The binder covers a mostly helical surface of damage-inducible protein DinB from Bacillales. Aromatic and aliphatic side chains lie there alongside several histidines, bordered by a loop containing valine and proline and by a strand-and-loop segment that carries arginines.

Target sequence: MIRPLFTYNWQVRDEWLTWCDELTHEELVKKRHGGMQSFLHTLYHVVYCEHIWVSQLLGREIHVQPMEEVTSLDEVRSFADSTRLLTEEWFARQEEFQQAILDLRGRTFSHAKVMIHIATHEVHHIGQLSVWAREIGRVPVNCDLLPRDVGI

Starting sequence of the 86-residue minibinder: SKEEALEAIRNKYIKLSVSVIENDKLKEKVAEKIEKITDEEQVDELEDDLLEMYDEDEDGEISFEDVMVVLLFLKQMKKEVKEVNQ

Predicted structure:
Amino acid sequence: MIRPLFTYNWQVRDEWLTWCDELTHEELVKKRHGGMQSFLHTLYHVVYCEHIWVSQLLGREIHVQPMEEVTSLDEVRSFADSTRLLTEEWFARQEEFQQAILDLRGRTFSHAKVMIHIATHEVHHIGQLSVWAREIGRVPVNCDLLPRDVGI
Amino acid sequence: SKEEALEAIRNKYIKLSVSVIENDKLKEKVAEKIEKITDEEQVDELEDDLLEMYDEDEDGEISFEDVMVVLLFLKQMKKEVKEVNQ
């Protein structure tokens, strides 16, 4: 039951991206306390971590992109779209990976556990956006899972 | 040249490490080590050092995520360094 977690995260992420369209550029990139310090960089970071981990599970090369080179939400959207294709490939092949193990210098993880790690890591970072939204007097995205259609 | 290619690889991965690592001490340590890498064995040594740093971190200040993300991109860096040295 891993796919519903990603369906949830992608919905919430897209809503946060749309929410951020109403910010000025200054608000979007302003350094704030916690997380990756800004709305822009935090949204990029969660996408980049999905990219790195899924690429490793698929045996693909990672795209090397320093965060300071990312300056717009459209760059984040484009990267999220391309990353989602990799993640969908993993789901299309998940029976193949059912017993697959990632070995990082003698530390081993099932592919399933890595996928759950990606999902929960994003949830923790997304929570920071709600705090910043309230600090600037705006209503955050509603991140409740239960009322959403996540395919279960 | 070989030296120019190695320098480009080092600079690329230094920039990446600075942008993905949250912990400032780890960020600085990784960047310093990457700057000196000339071969695959030095990448292996950095990987071992990272795991040792994590295992010895009694205060829990070094996150597992930071260490593992670095290990993932060092695996790719090692391939690039090996290709240049061939």

Helix 1 of the binder lies against target Tyr48, Val64, Pro66 and Met67. Helix 3 presents acidic side chains to target Arg105 and Arg107, and helix 4 covers target Ile52, Trp53, Leu104 and His117. All structures and outcomes here are computed predictions, and none comes from an experiment. Each step mutates the working design, meaning the best binder so far, and is compared with it. Residues belong to the binder unless identified as the target's.

## Step 1: positions 64 and 71

Phe64→Tyr + Leu71→Lys ranks worse than the starting design. On helix 4, Phe64 rests against target Arg107 and Phe109, whereas tyrosine keeps only the latter contact. Lys71 gains a hydrogen bond to the backbone of target Leu104, where Leu71 hardly reached the target. That bond evidently does not offset the cost, which could come from either mutation.

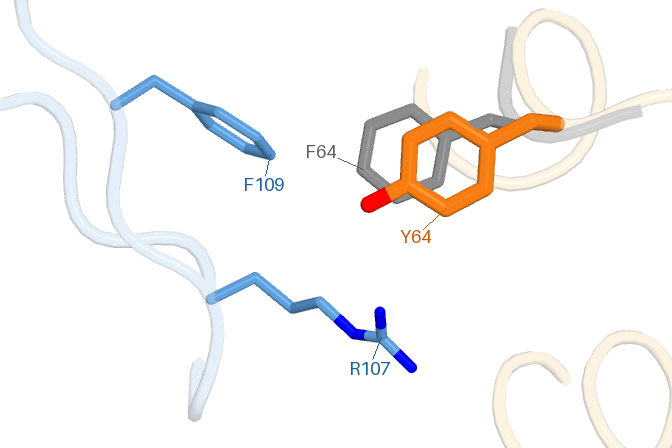
Phe64→Tyr beside target Arg107 and Phe109, with the old side chain in gray, the new in orange and target residues in blue. These views use one predicted model apiece and draw its polar contacts as dashes; the discussion ignores those that don't recur across predictions.

## Step 2: positions 65 and 68

Glu65→Ile + Met68→Arg brings a large predicted loss. Isoleucine cannot make the hydrogen bonds that Glu65 forms with target Trp53 and His117. Arg68 still meets target Trp53 and Leu104, but nearby Leu72 loses contact with both. Lost polar pairing and a charge placed among hydrophobic groups are both plausible causes.

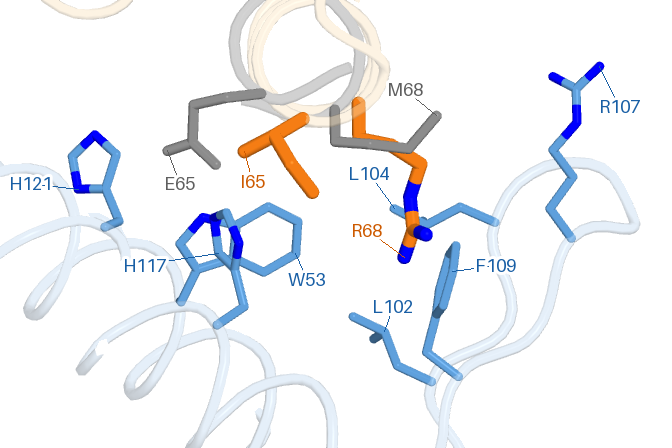
Glu65→Ile + Met68→Arg with target Trp53, Leu104, His117 and His121.

## Step 3: position 47

Glu47→Met leaves the rank about unchanged and is not retained. This helix 3 residue gives up its salt bridge to target Arg105 but still lies against that arginine, and Met68 picks up target Phe109. The charge appears dispensable, perhaps because Asp44 and Asp48 also pair with target Arg105.

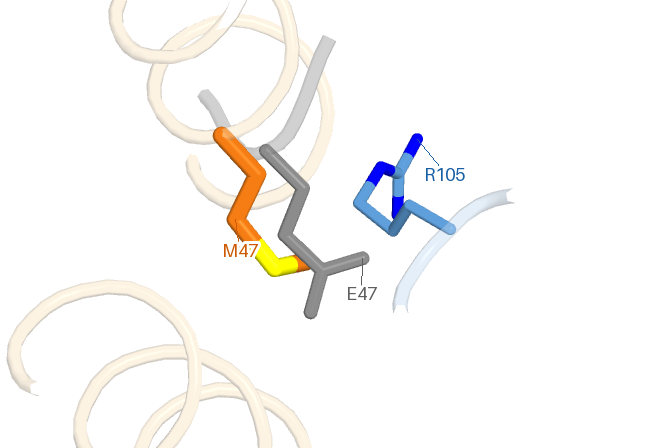
Glu47→Met beside target Arg105.

## Step 4: position 51

Leu51→Met makes no appreciable difference to the rank. Leucine on helix 3 touches both target Arg105 and Arg107, while the more flexible methionine touches only the latter. Either nonpolar side chain seems adequate beside the arginines, and leucine stays.

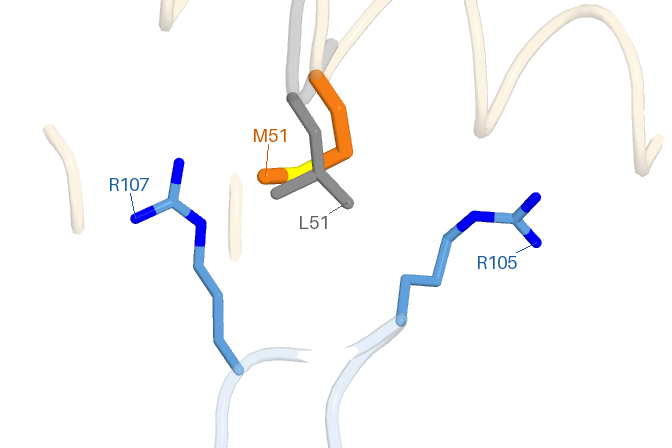
Leu51→Met with target Arg105 and Arg107.

## Step 5: positions 73 and 75

Phe73→Asn + Lys75→His ranks level with the working design. Phe73 only grazes target Ile62 here, and asparagine instead forms a hydrogen bond to target Tyr48. Position 75 remains marginal to target Gln56. Further along helix 4, Gln76 loses its hold on target Ile62, which may cancel the new bond. Neither mutation is kept.

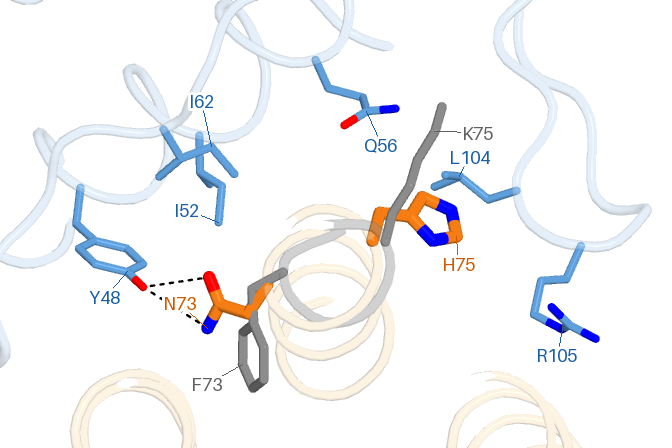
Phe73→Asn + Lys75→His near target Tyr48, Gln56 and Ile62.

## Step 6: position 48

Asp48→Trp yields neither a predicted gain nor a loss. The salt bridge to target Arg105 gives way to packing by the indole, a common partner for arginine, and Leu16 and Phe73 gain interactions with target Tyr48. The exchange seems roughly even, so the starting design stands.

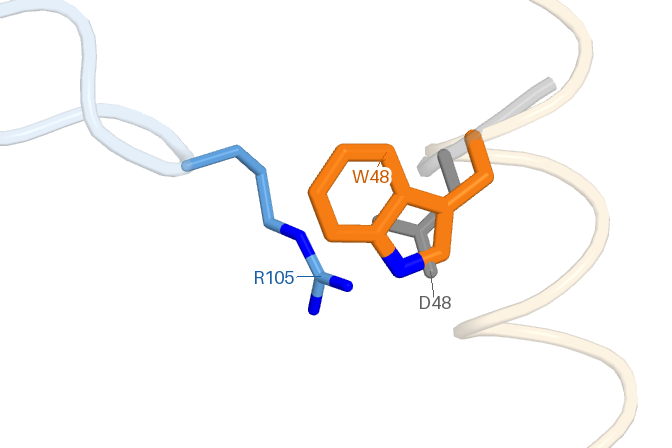
Asp48→Trp beside target Arg105.

## Step 7: positions 47 and 55

Glu47→Met + Asp55→Glu ranks higher and becomes the working design. Met47 again lies against target Arg105 without a salt bridge, while Glu55 preserves the ion pair with target Arg107 using a longer side chain. Elsewhere, Asp44 adds packing against target Arg105, and target Tyr48 engages both Phe73 and the backbone of Leu16.

Because Met47 alone was neutral, the benefit probably depends on Glu55, by itself or in combination. Its extra reach may let the salt bridge form with less strain.

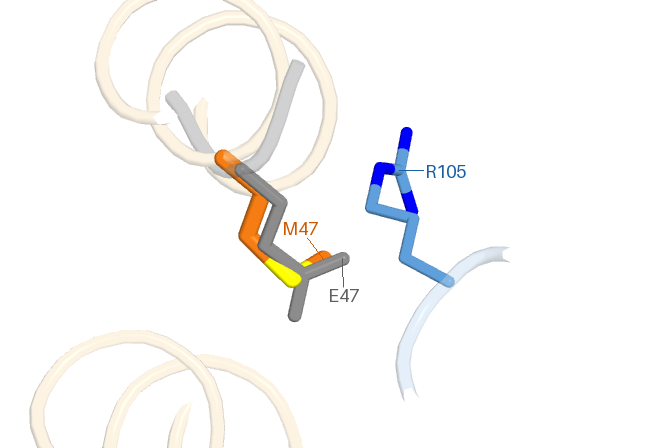
Glu47→Met, one mutation of the pair, beside target Arg105.

## Step 8: positions 65 and 76

With Glu65→Arg + Gln76→Glu, the rank holds steady and neither mutation is adopted. Arg65 still touches target His117 but loses the hydrogen bond to it and the contact with target His121. Glu76 lacks the amide that donated a hydrogen bond to the backbone of target Ile62. New hydrogen bonds from the binder's loop residue Glu22 to target His45 and His121 may compensate.

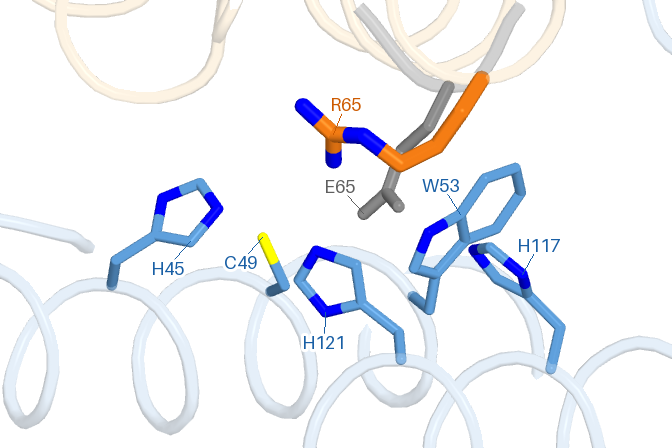
Glu65→Arg among target His45, Trp53, His117 and His121.

## Step 9: position 73

Phe73→Tyr gives a poorer predicted binder. In the working design, Phe73 now nestles among target Tyr48, Ile52, Ile62 and Val64. Tyrosine hydrogen-bonds to target Tyr48 but leaves the aliphatic residues, and helix 1 loses the hydrogen bonds made by Leu16 and Ser19. Accommodating the hydroxyl apparently costs more than its bond returns.

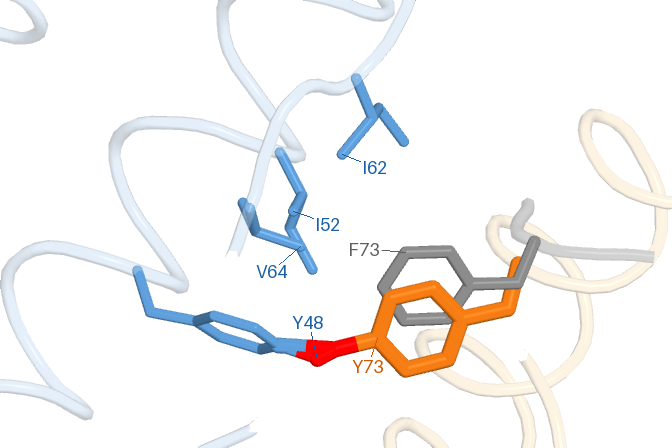
Phe73→Tyr among target Tyr48, Ile52, Ile62 and Val64.

## Step 10: positions 19 and 48

Ser19→Thr + Asp48→Ala ranks lower. On helix 1, threonine retains serine's hydrogen bond to the backbone of target Met67 and also reaches target His41 and Tyr44, although Leu16 loses its backbone bond to target Tyr48. Alanine removes a salt bridge to target Arg105 without the packing that tryptophan supplied. Either the lost ion pair or the rearranged helix 1 contacts could be responsible.

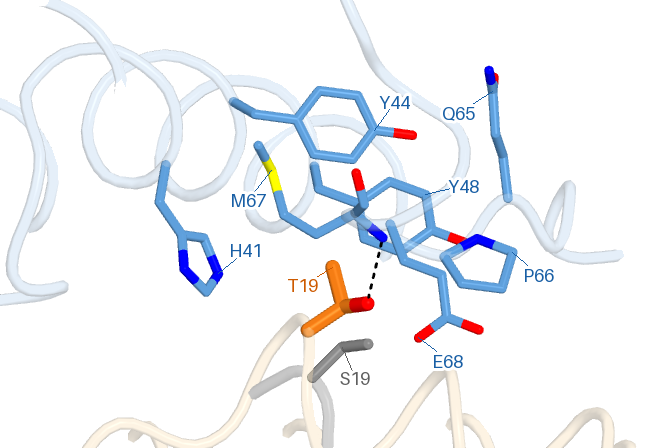
Ser19→Thr with target His41, Tyr44, Tyr48 and Met67.

## Step 11: position 47

Met47→Gln is a predicted loss. Glutamine keeps the contact with target Arg105 and adds a hydrogen bond, while Asp44 loses its packing against the same arginine. Polarity alone is an unlikely cause, since glutamate and methionine ranked alike earlier. The contacts do not clearly explain this result.

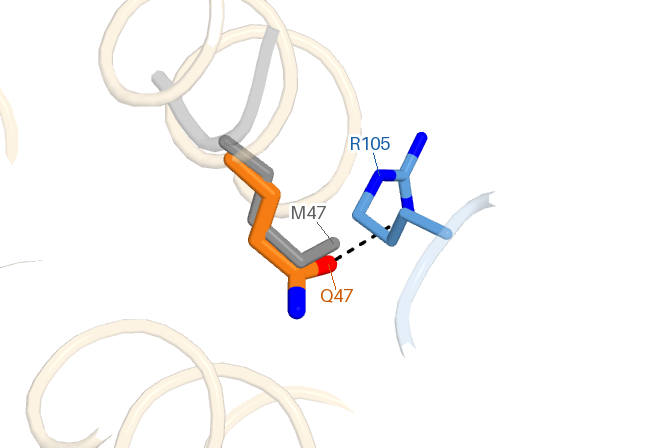
Met47→Gln beside target Arg105.

## Step 12: positions 51 and 76

Leu51→Trp + Gln76→Leu ranks far worse. The bulky tryptophan sits against target Arg107, where leucine met target Arg105. Leu76 still touches target Ile62 but cannot hydrogen-bond to its backbone, and it no longer reaches target Glu61. Other variants lost that bond without falling in rank, so bulk at position 51 is a reasonable suspect, though it is not tested alone.

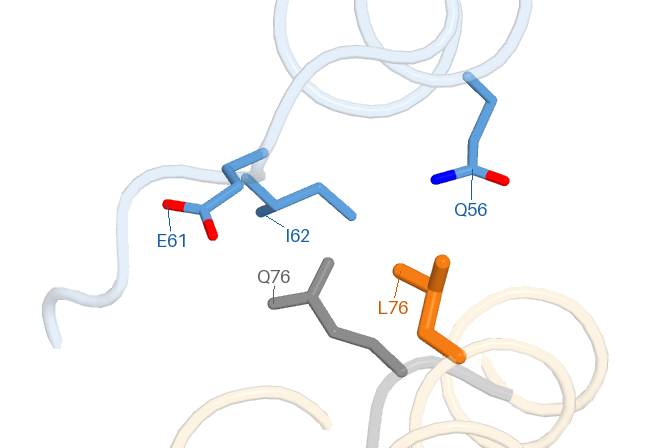
Gln76→Leu near target Gln56, Glu61 and Ile62.

## Step 13: position 73

Phe73→Leu produces a better predicted binder and is carried forward. Leucine keeps target Ile52 and Ile62 while giving up target Tyr48 and Val64. Elsewhere on helix 4, Phe64 regains target Arg107 and Met68 loses target Leu104. A compact aliphatic group may fit against the isoleucines more comfortably than a rigid ring, even though it touches less of the target.

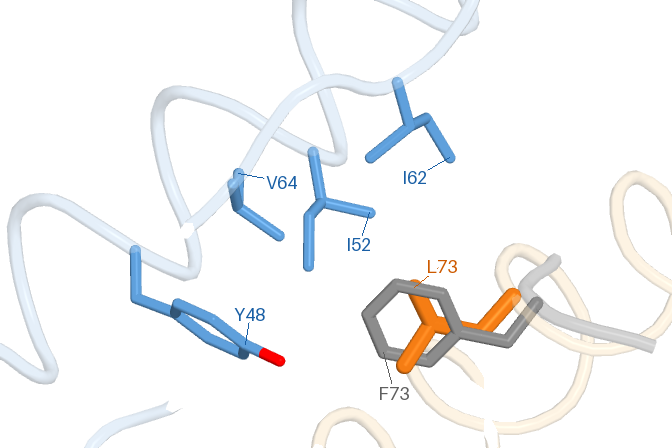
Phe73→Leu among target Tyr48, Ile52, Ile62 and Val64.

## Step 14: position 64

Phe64→Ile ranks about the same. The ring's contacts with target Arg107 and Phe109 disappear, and isoleucine finds no lasting partner. Met68, however, now reaches both of those residues as well as target Leu104, suggesting that a flexible neighbor can cover the vacancy. Phenylalanine remains.

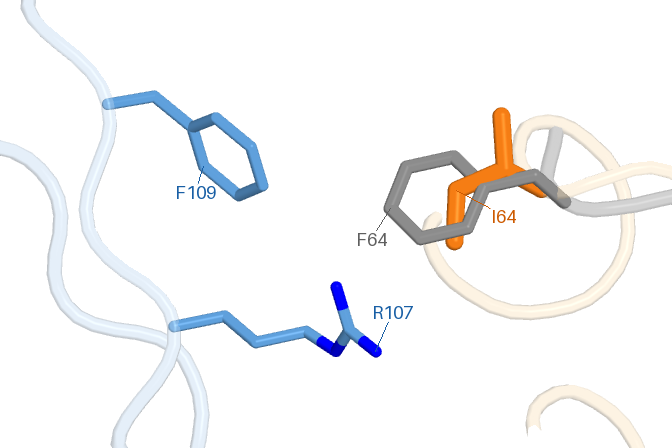
Phe64→Ile beside target Arg107 and Phe109.

## Step 15: position 15

Lys15→Gly has little effect on the rank and is set aside. Lysine on helix 1 lies over target Pro66 and forms a salt bridge with target Glu68, whereas glycine scarcely reaches the proline. The ion pair seems to contribute little, as is common where water competes for both charges.

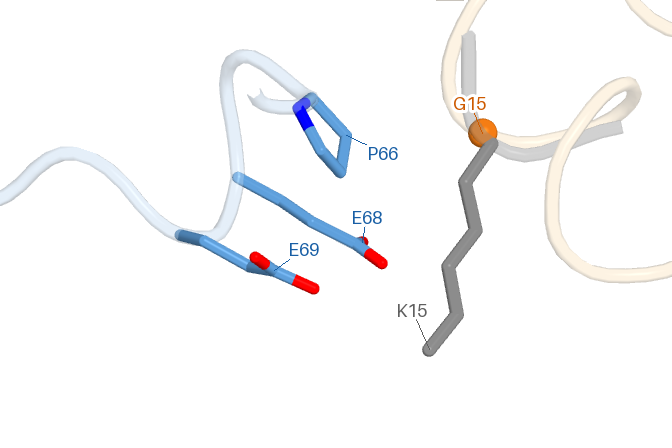
Lys15→Gly near target Pro66, Glu68 and Glu69.

## Step 16: positions 72 and 73

Leu72→Arg + Leu73→Tyr makes a much poorer predicted binder. Leu72 spans target Ile52, Trp53, Gln56 and Leu104, and arginine loses the tryptophan and leucine contacts. Tyr73 adds target Val64 and a hydrogen bond to target Tyr48, but tyrosine was already unfavorable here in step 9. A charge in the hydrophobic patch probably adds to that penalty.

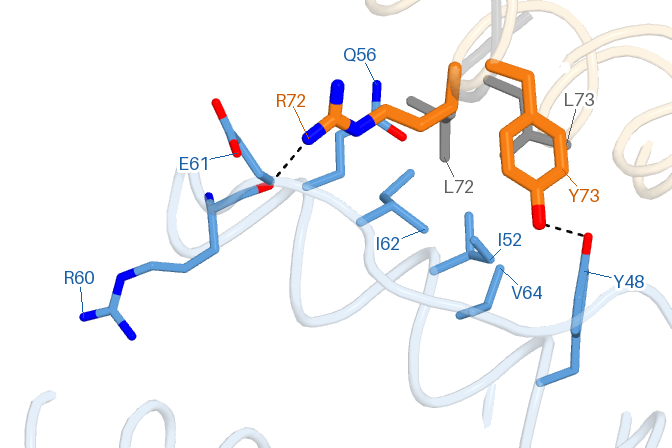
Leu72→Arg + Leu73→Tyr with target Tyr48, Ile52, Gln56 and Ile62.

## Step 17: position 15

Lys15→Glu leaves the rank essentially where it was. Glutamate keeps the contact with target Pro66, loses the salt bridge to target Glu68 and sits near the like charge of target Glu69. Together with the glycine variant, this suggests that charge matters little here. The working design keeps lysine.

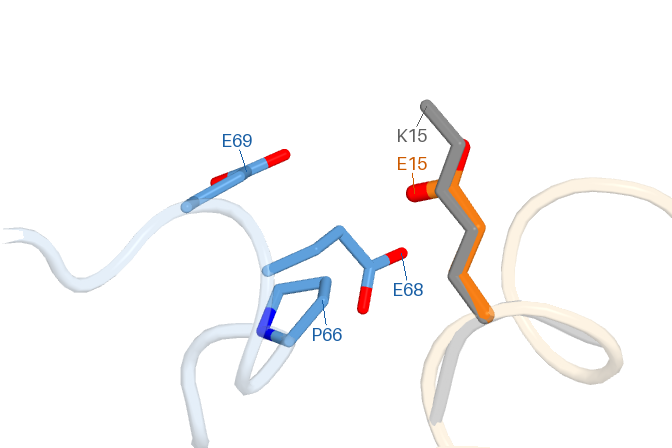
Lys15→Glu near target Pro66, Glu68 and Glu69.

## Step 18: position 16

Leu16→Glu ranks lower. The backbone hydrogen bond to target Tyr48 survives, as does the contact with target Val64, but packing against target Pro66 is lost. Lys15 also loses its salt bridge, which earlier steps suggest is expendable. The likelier cost is a carboxylate on a nonpolar stretch of the target loop.

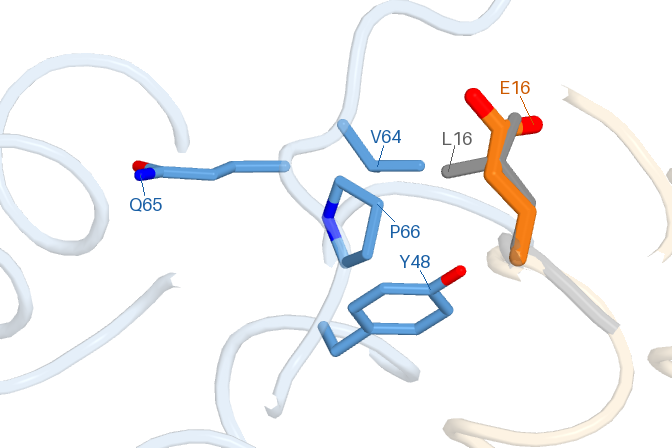
Leu16→Glu with target Tyr48, Val64 and Pro66.

## Step 19: position 65

Glu65→Asn is a predicted gain and enters the working design. Glutamate hydrogen-bonds to target Trp53 and His117. Asparagine keeps those bonds and adds one to target His121, while losing contact with target Cys49. Met68 also gains target Leu104 and Phe109. A short neutral amide, able both to donate and to accept hydrogen bonds, may match these ring nitrogens better than a carboxylate does.

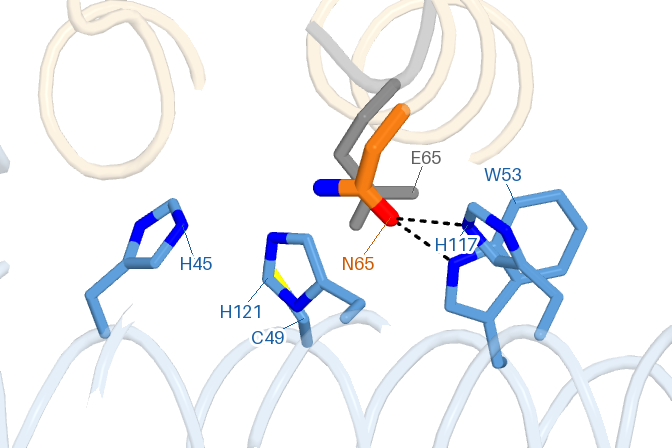
Glu65→Asn among target Cys49, Trp53, His117 and His121.

## The final design

The best design of the series carries Glu47→Met + Asp55→Glu + Glu65→Asn + Phe73→Leu. It ranks far better than the start, and its interface is predicted with confidence.

Final sequence: SKEEALEAIRNKYIKLSVSVIENDKLKEKVAEKIEKITDEEQVDELMDDLLEMYEEDEDGEISFNDVMVVLLLLKQMKKEVKEVNQ

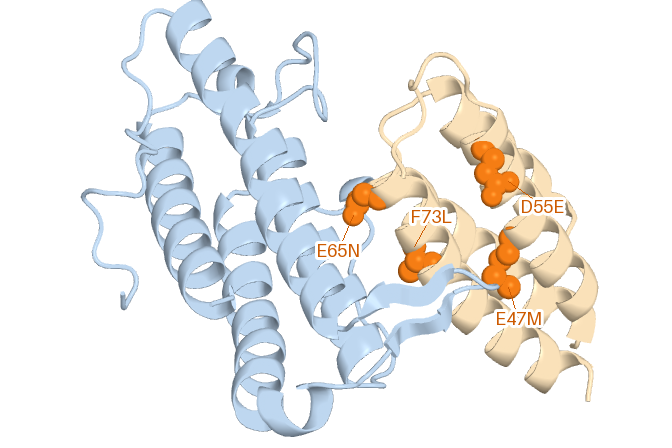
The final complex, with the target in pale blue, the binder in pale orange and side chains that differ from the start as orange spheres.

## What the target asks of a binder

The predictions favor a nonpolar face on helix 4, with Met68, Val69, Leu72 and Leu73 covering target Ile52, Trp53, Ile62 and Leu104. At position 73, leucine is preferred to phenylalanine, and phenylalanine to tyrosine. Beside this face, position 65 does best as a short amide that hydrogen-bonds to target Trp53, His117 and His121.

On helix 3, the favored arrangement offers Asp44, Asp48 and Glu55 to target Arg105 and Arg107, with medium-sized nonpolar side chains at positions 47 and 51. On helix 1, it keeps hydrophobic Leu16 against target Val64 and Pro66, and small, polar Ser19 at the backbone of target Met67. Position 15 is permissive.

The predictions argue against tyrosine at 73, glutamate at 16 and glutamine at 47. Arginine at 68 or 72 and tryptophan at 51 also warrant caution, although each accompanies a large predicted loss only as part of a pair. An added hydrogen bond is no assurance of a predicted gain, particularly when nonpolar packing is lost with it.